The target was the recombinase RecA from Thalassospira.

Target sequence: MKNYIQAGSSLLFVNATGATIASGSPVVVGSQIGVAAVDIADGESGTVQMCDVFSLPKSAGSAIVQGDAVIFDVAASAFVPSSEAPAEGDIVGACTAWEAAESAATSVVVKINTGVGTVTPA

Starting antibody Fv, numbered sequentially along each chain: VH: QVQLVQSGAEVKKPGASVKVSCKASGYTFTRYYMNWVRQAPGQGLEWMGDIDLKDGDTQYDKKFQGRVTMTRDTSISTAYMELSRLRSDDTAVYYCARSRPLYPGTPYFSVWGQGTTVTVSS VL: DIQMTQSPSFLSASVGDRVTITCRASQGISLGLAWYQQKPEKAPKRLIYAASTLDSGVPSRFSGSGSGTEFTLTISSLQPEDFATYYCQQGFSTPWTFGQGTKLEIK

All structures and outcomes described here were computed, and none was confirmed by experiment.

The first mutant combined H:R31K, H:L53A and H:Y103W (H: and L: mark the antibody's heavy and light chains, and target residues have no prefix). If these changes were made, binding was predicted to be better. In CDR-H3, H:Y103 had rested against T17, whereas the larger tryptophan reached the hydrophobic side chains of V27, V28 and V74. In CDR-H1, H:K31 traded the arginine's salt bridges to D73 and D90 for one to E84, while H:53 in CDR-H2 made no lasting contact before or after. Covering the valines was a plausible source of the gain, although no change was isolated. This mutant became the parent sequence.

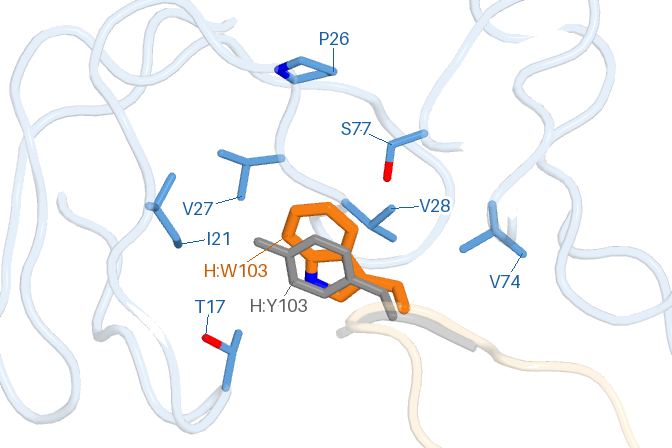
H:Y103W, with the old side chain in gray, the new one in orange, and target residues including T17, V27, V28 and V74 in blue. Only one of the repeated predictions is pictured each time, with dashes for its possible hydrogen bonds; some don't hold up in repeat predictions, and the text doesn't count them.

Predicted binding strength for the H:P107H mutant was higher than for the parent sequence. Neither proline nor histidine at this CDR-H3 position held a contact with the target, but H:W103 gained one with F13. Removing the proline may have let the loop settle differently, an indirect effect at best. The change was carried forward.

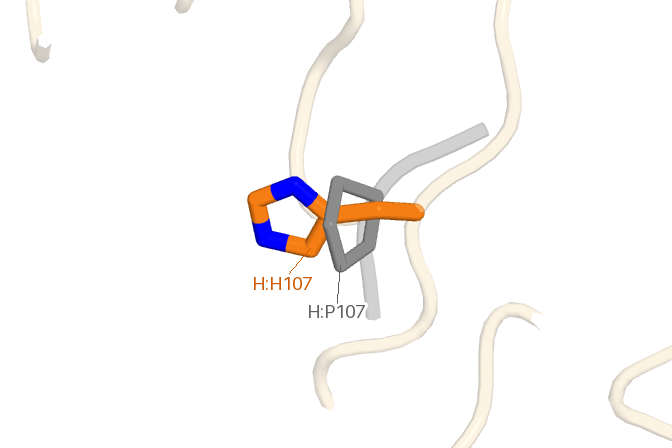
H:P107H, with no target residue near enough to be drawn.

With H:T106F in place, modelled binding rose. The threonine, also in CDR-H3, had no steady partner on the target, and the phenylalanine only grazed T17. Meanwhile, a salt bridge between H:R98 and E88 was lost, so the contacts did not readily explain the improvement. H:F106 joined the parent sequence.

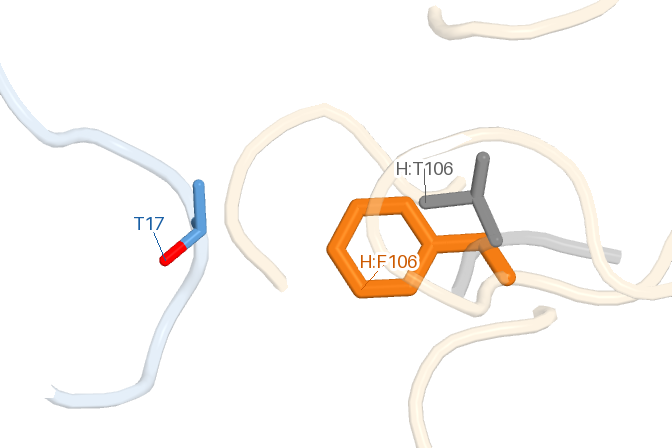
H:T106F beside target residue T17.

If H:T28V, H:R98F and H:R100Y were made together, binding was expected to be far poorer. The mutant could not be placed reliably on the target, leaving only the old contacts as a guide. H:T28 in CDR-H1 had brushed A85, and H:R98 in CDR-H3 had brushed E88 and A122. H:R100 had done much more, forming salt bridges with D73 and D90, lying against A75 and A87, and hydrogen bonding to the E88 backbone. Removing positive charge opposite this acidic surface probably hurt, but the blame could not be divided. The parent sequence was kept.

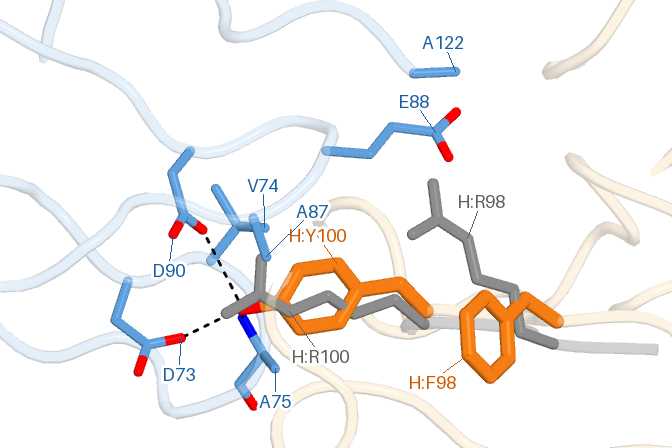
H:R100Y and H:R98F with target residues including D73, E88, D90 and A122.

Computed binding strength for the H:K31I mutant was lower than for the parent sequence. Isoleucine preserved the nonpolar contact with A87 but lost both the salt bridge to E84 and the hydrogen bond to the A85 backbone, which a hydrocarbon side chain cannot supply. H:R98 regained its bridge to E88 and H:F106 settled against T17, apparently without making up the difference. The change was dropped.

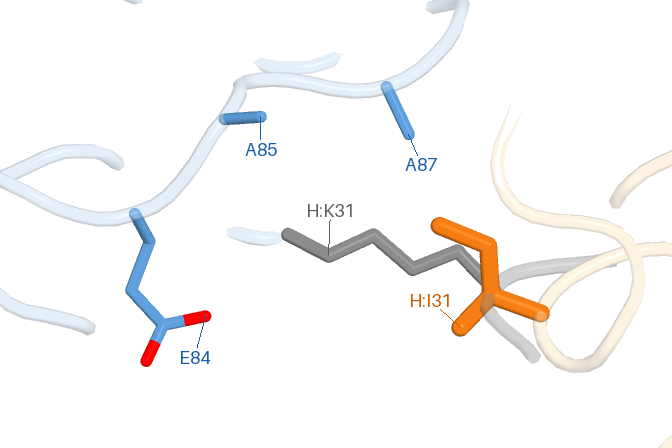
H:K31I with target residues E84, A85 and A87.

With H:Y32M in place, predicted binding fell. This CDR-H1 tyrosine had lain against A87 and E88 and hydrogen bonded to the E88 backbone, whereas methionine made only glancing contact with E88. A flexible side chain with neither ring nor hydroxyl seemed a poor match for this target loop, and the tyrosine stayed.

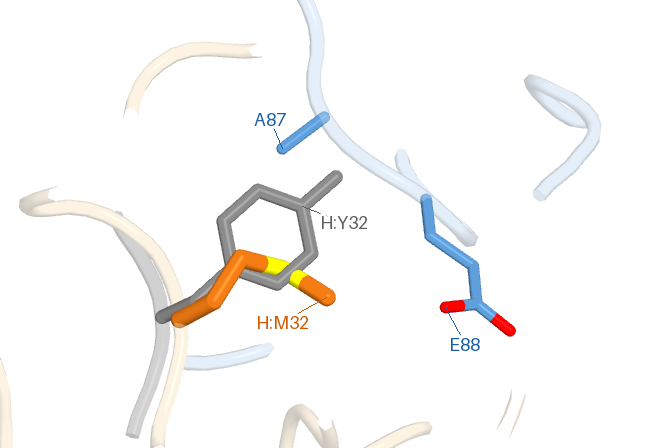
H:Y32M with target residues A87 and E88.

If H:R100Q was introduced, the expected result was poorer binding. Glutamine, shorter than arginine and uncharged, lost the salt bridges to D73 and D90 and the hydrogen bond to the E88 backbone, and only skimmed A75, A87 and E88. Although the bridge from H:R98 to E88 returned, the result suggested that H:100 needed charge and reach beyond simple polarity. The arginine was retained.

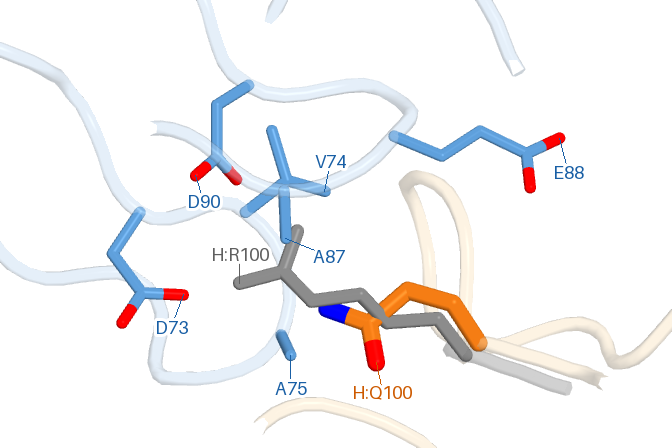
H:R100Q with target residues including D73, A75, A87, E88 and D90.

Modelled binding for the H:W103P mutant was weaker than for the parent sequence. In the parent, the tryptophan covered T17, V27, V28 and V74. Proline still met V28 and V74 but no longer reached T17 or V27, so its small ring probably left too much of the patch uncovered. It was not adopted.

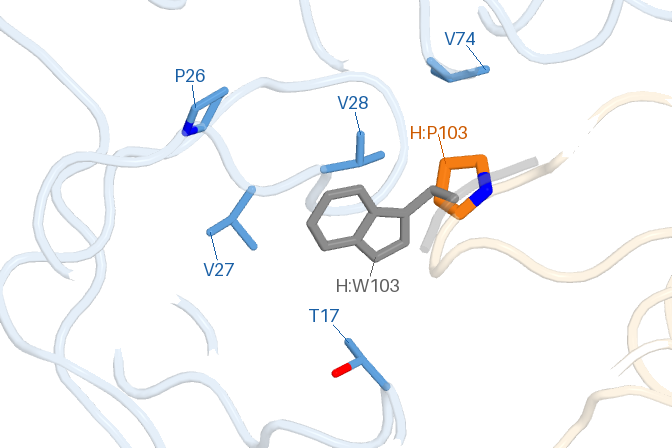
H:W103P with target residues T17, P26, V27, V28 and V74.

With H:K31R, H:Y32F and L:F92M in place, computed binding declined. H:R31 paired with D73 and D90 instead of E84, keeping the hydrogen bond to A85 but losing contact with A87. H:F32 still sat against A87 and E88 but, lacking the hydroxyl, made no hydrogen bond to the E88 backbone. In CDR-L3, methionine gave up the faint contacts of L:F92 with T17 and G18. Any of these losses could have contributed, and none of the changes was kept.

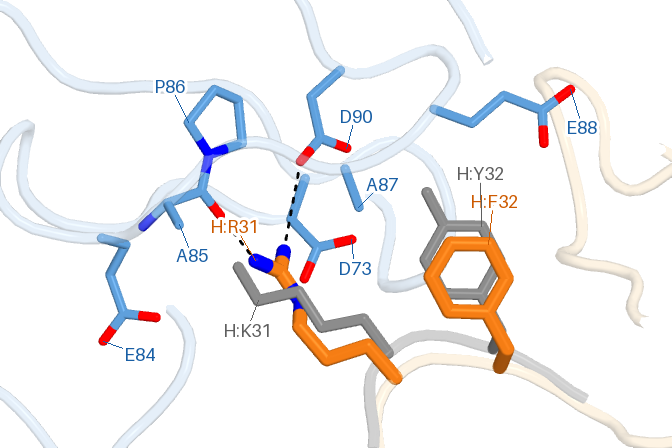
H:K31R and H:Y32F with target residues including D73, E84, A87, E88 and D90.

If H:K31R, H:R98Y and H:W103K were combined, binding was predicted to be far poorer. H:R31 again switched to D73 and D90, and H:Y98 brushed E88 and A122 as the arginine had. H:K103 held none of the tryptophan's contacts, and H:R100 slipped away from A75. Abandoning the valine patch looked the likeliest cause, though this mutant alone could not establish that. The parent sequence stood.

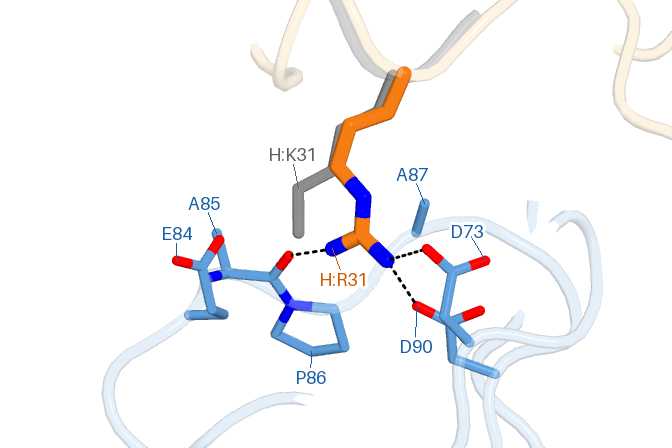
H:K31R with target residues including D73, E84, A85, A87 and D90.

Predicted binding strength for the H:W103L mutant was far lower than for the parent sequence. Leucine stayed against V28 and V74 and picked up F72, but lost T17 and V27. Hydrophobicity alone thus appeared insufficient without the broad, flat indole ring. The contacts did not explain why leucine fared worse than proline. The change was discarded.

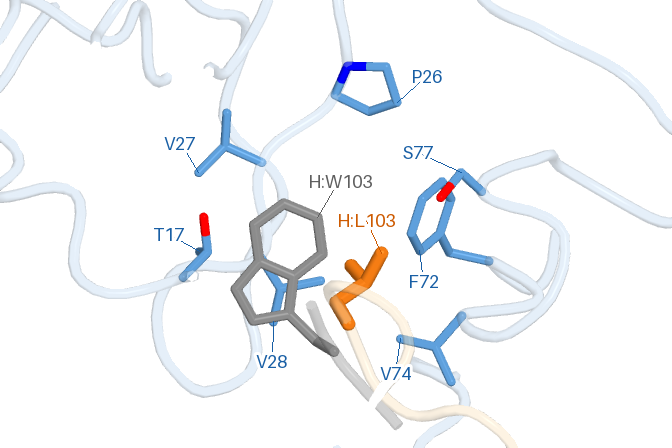
H:W103L with target residues including T17, V27, V28, F72 and V74.

With H:W103K alone in place, modelled binding fell sharply. Lysine found no stable contact where tryptophan had spanned T17 and the valines, and closer contact between H:F106 and T17 did not rescue it. Burying a charged amine against nonpolar side chains is costly, which probably kept it off the patch. This change was therefore enough by itself to produce a large predicted loss, and the tryptophan remained.

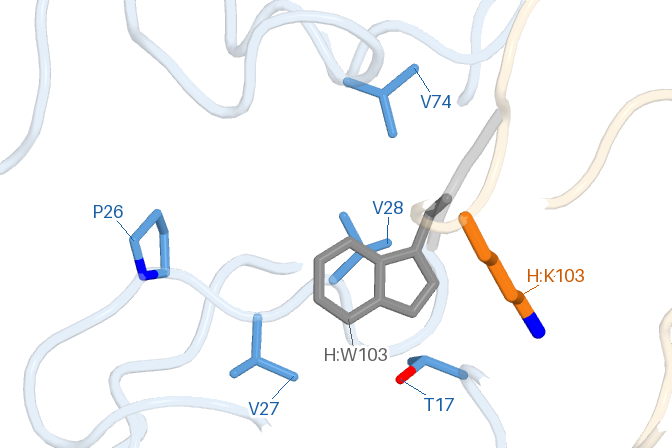
H:W103K with target residues T17, P26, V27, V28 and V74.

If H:R100L, H:W103F and H:S110R were all made in CDR-H3, binding was expected to be much poorer. No trustworthy arrangement of the complex emerged, so the new contacts were unknown. Leucine could not have replaced the salt bridges of H:R100, phenylalanine offered the valines a smaller ring, and a bulky arginine replaced the serine that had hydrogen bonded to E88. Their separate effects could not be told apart, and the mutant was set aside.

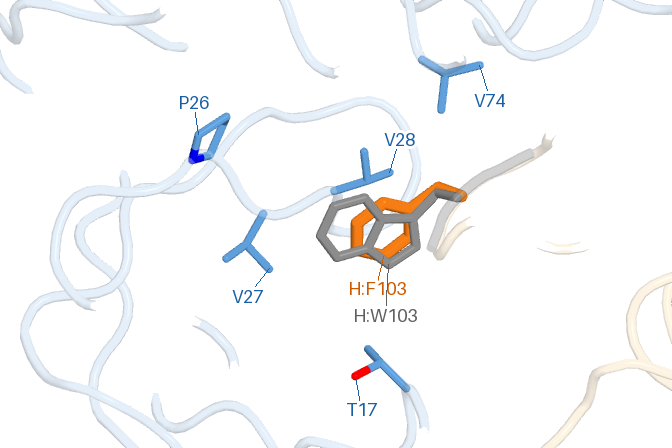
H:W103F, with the mutant laid onto the earlier design's pose, beside target residues T17, P26, V27, V28 and V74.

Computed binding strength for the H:K31R mutant was about level with that of the parent sequence. Arginine bridged to D73 and D90 in place of E84 while preserving the contacts with A85 and A87, and H:R98 regained its bridge to E88. Either basic residue could apparently find an acidic partner here, which suggested that the earlier combinations containing H:K31R had suffered mainly from their other changes. The lysine was kept.

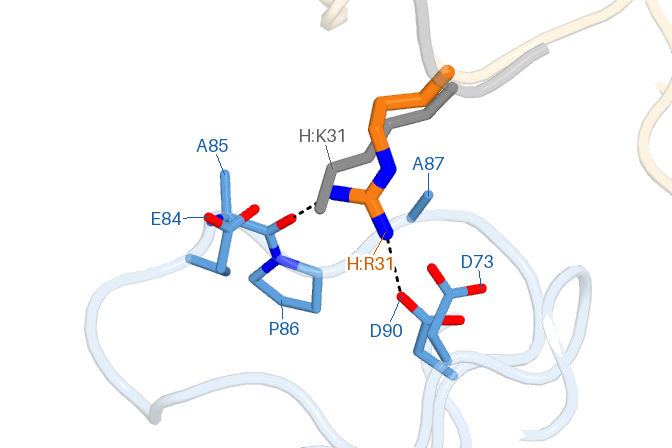
H:K31R with target residues D73, E84, A85, P86, A87 and D90.

With L:S30W in place, predicted binding dropped. This CDR-L1 serine had hydrogen bonded to the backbone of A16. Tryptophan lost that bond and spread across A16, G18, D42 and G43. Wider contact with a glycine-rich, partly charged surface perhaps offered too little hydrophobic burial to repay the loss, and the serine stayed.

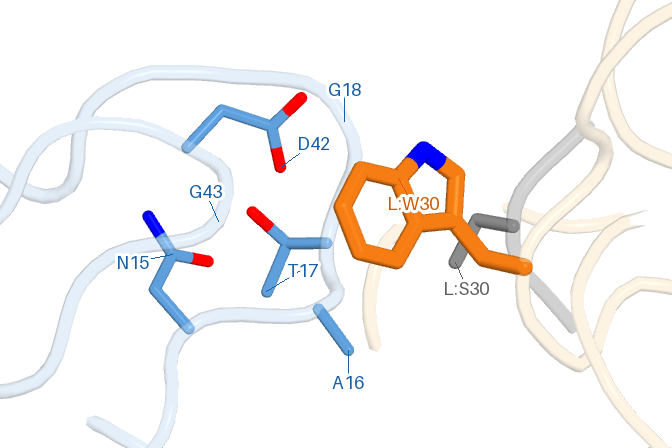
L:S30W with target residues including A16, G18, D42 and G43.

The best design overall was the third mutant, which carried H:R31K, H:L53A, H:Y103W, H:T106F and H:P107H. It had a confidently modelled interface and was predicted to bind far better than the starting antibody.

Final sequence: VH: QVQLVQSGAEVKKPGASVKVSCKASGYTFTKYYMNWVRQAPGQGLEWMGDIDAKDGDTQYDKKFQGRVTMTRDTSISTAYMELSRLRSDDTAVYYCARSRPLWPGFHYFSVWGQGTTVTVSS VL: DIQMTQSPSFLSASVGDRVTITCRASQGISLGLAWYQQKPEKAPKRLIYAASTLDSGVPSRFSGSGSGTEFTLTISSLQPEDFATYYCQQGFSTPWTFGQGTKLEIK

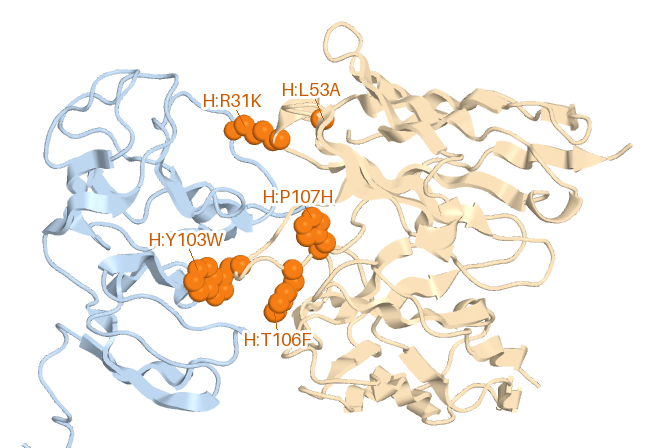
The whole final complex, with the target in pale blue, the binder in pale orange, and side chains that differ from the start as orange spheres.

Taken together, the predictions favored a binder that served both a hydrophobic patch and an acidic region of the target. Over T17, V27, V28 and V74, they favored tryptophan at H:103. For the acidic region, they favored arginine at H:100 facing D73 and D90, either lysine or arginine at H:31, and tyrosine at H:32 against A87 and the E88 backbone. H:S110 and the framework residue L:R46 also engaged E88, though neither was tested alone, and a small hydrogen-bonding serine suited L:30 beside A16. H:F106 and H:H107 each helped despite little or no direct contact. The predictions argued against a smaller or charged side chain at H:103, a neutral one at H:31 or H:100, giving up the ring and hydroxyl at H:32, and trading the hydrogen bond at L:30 for bulk.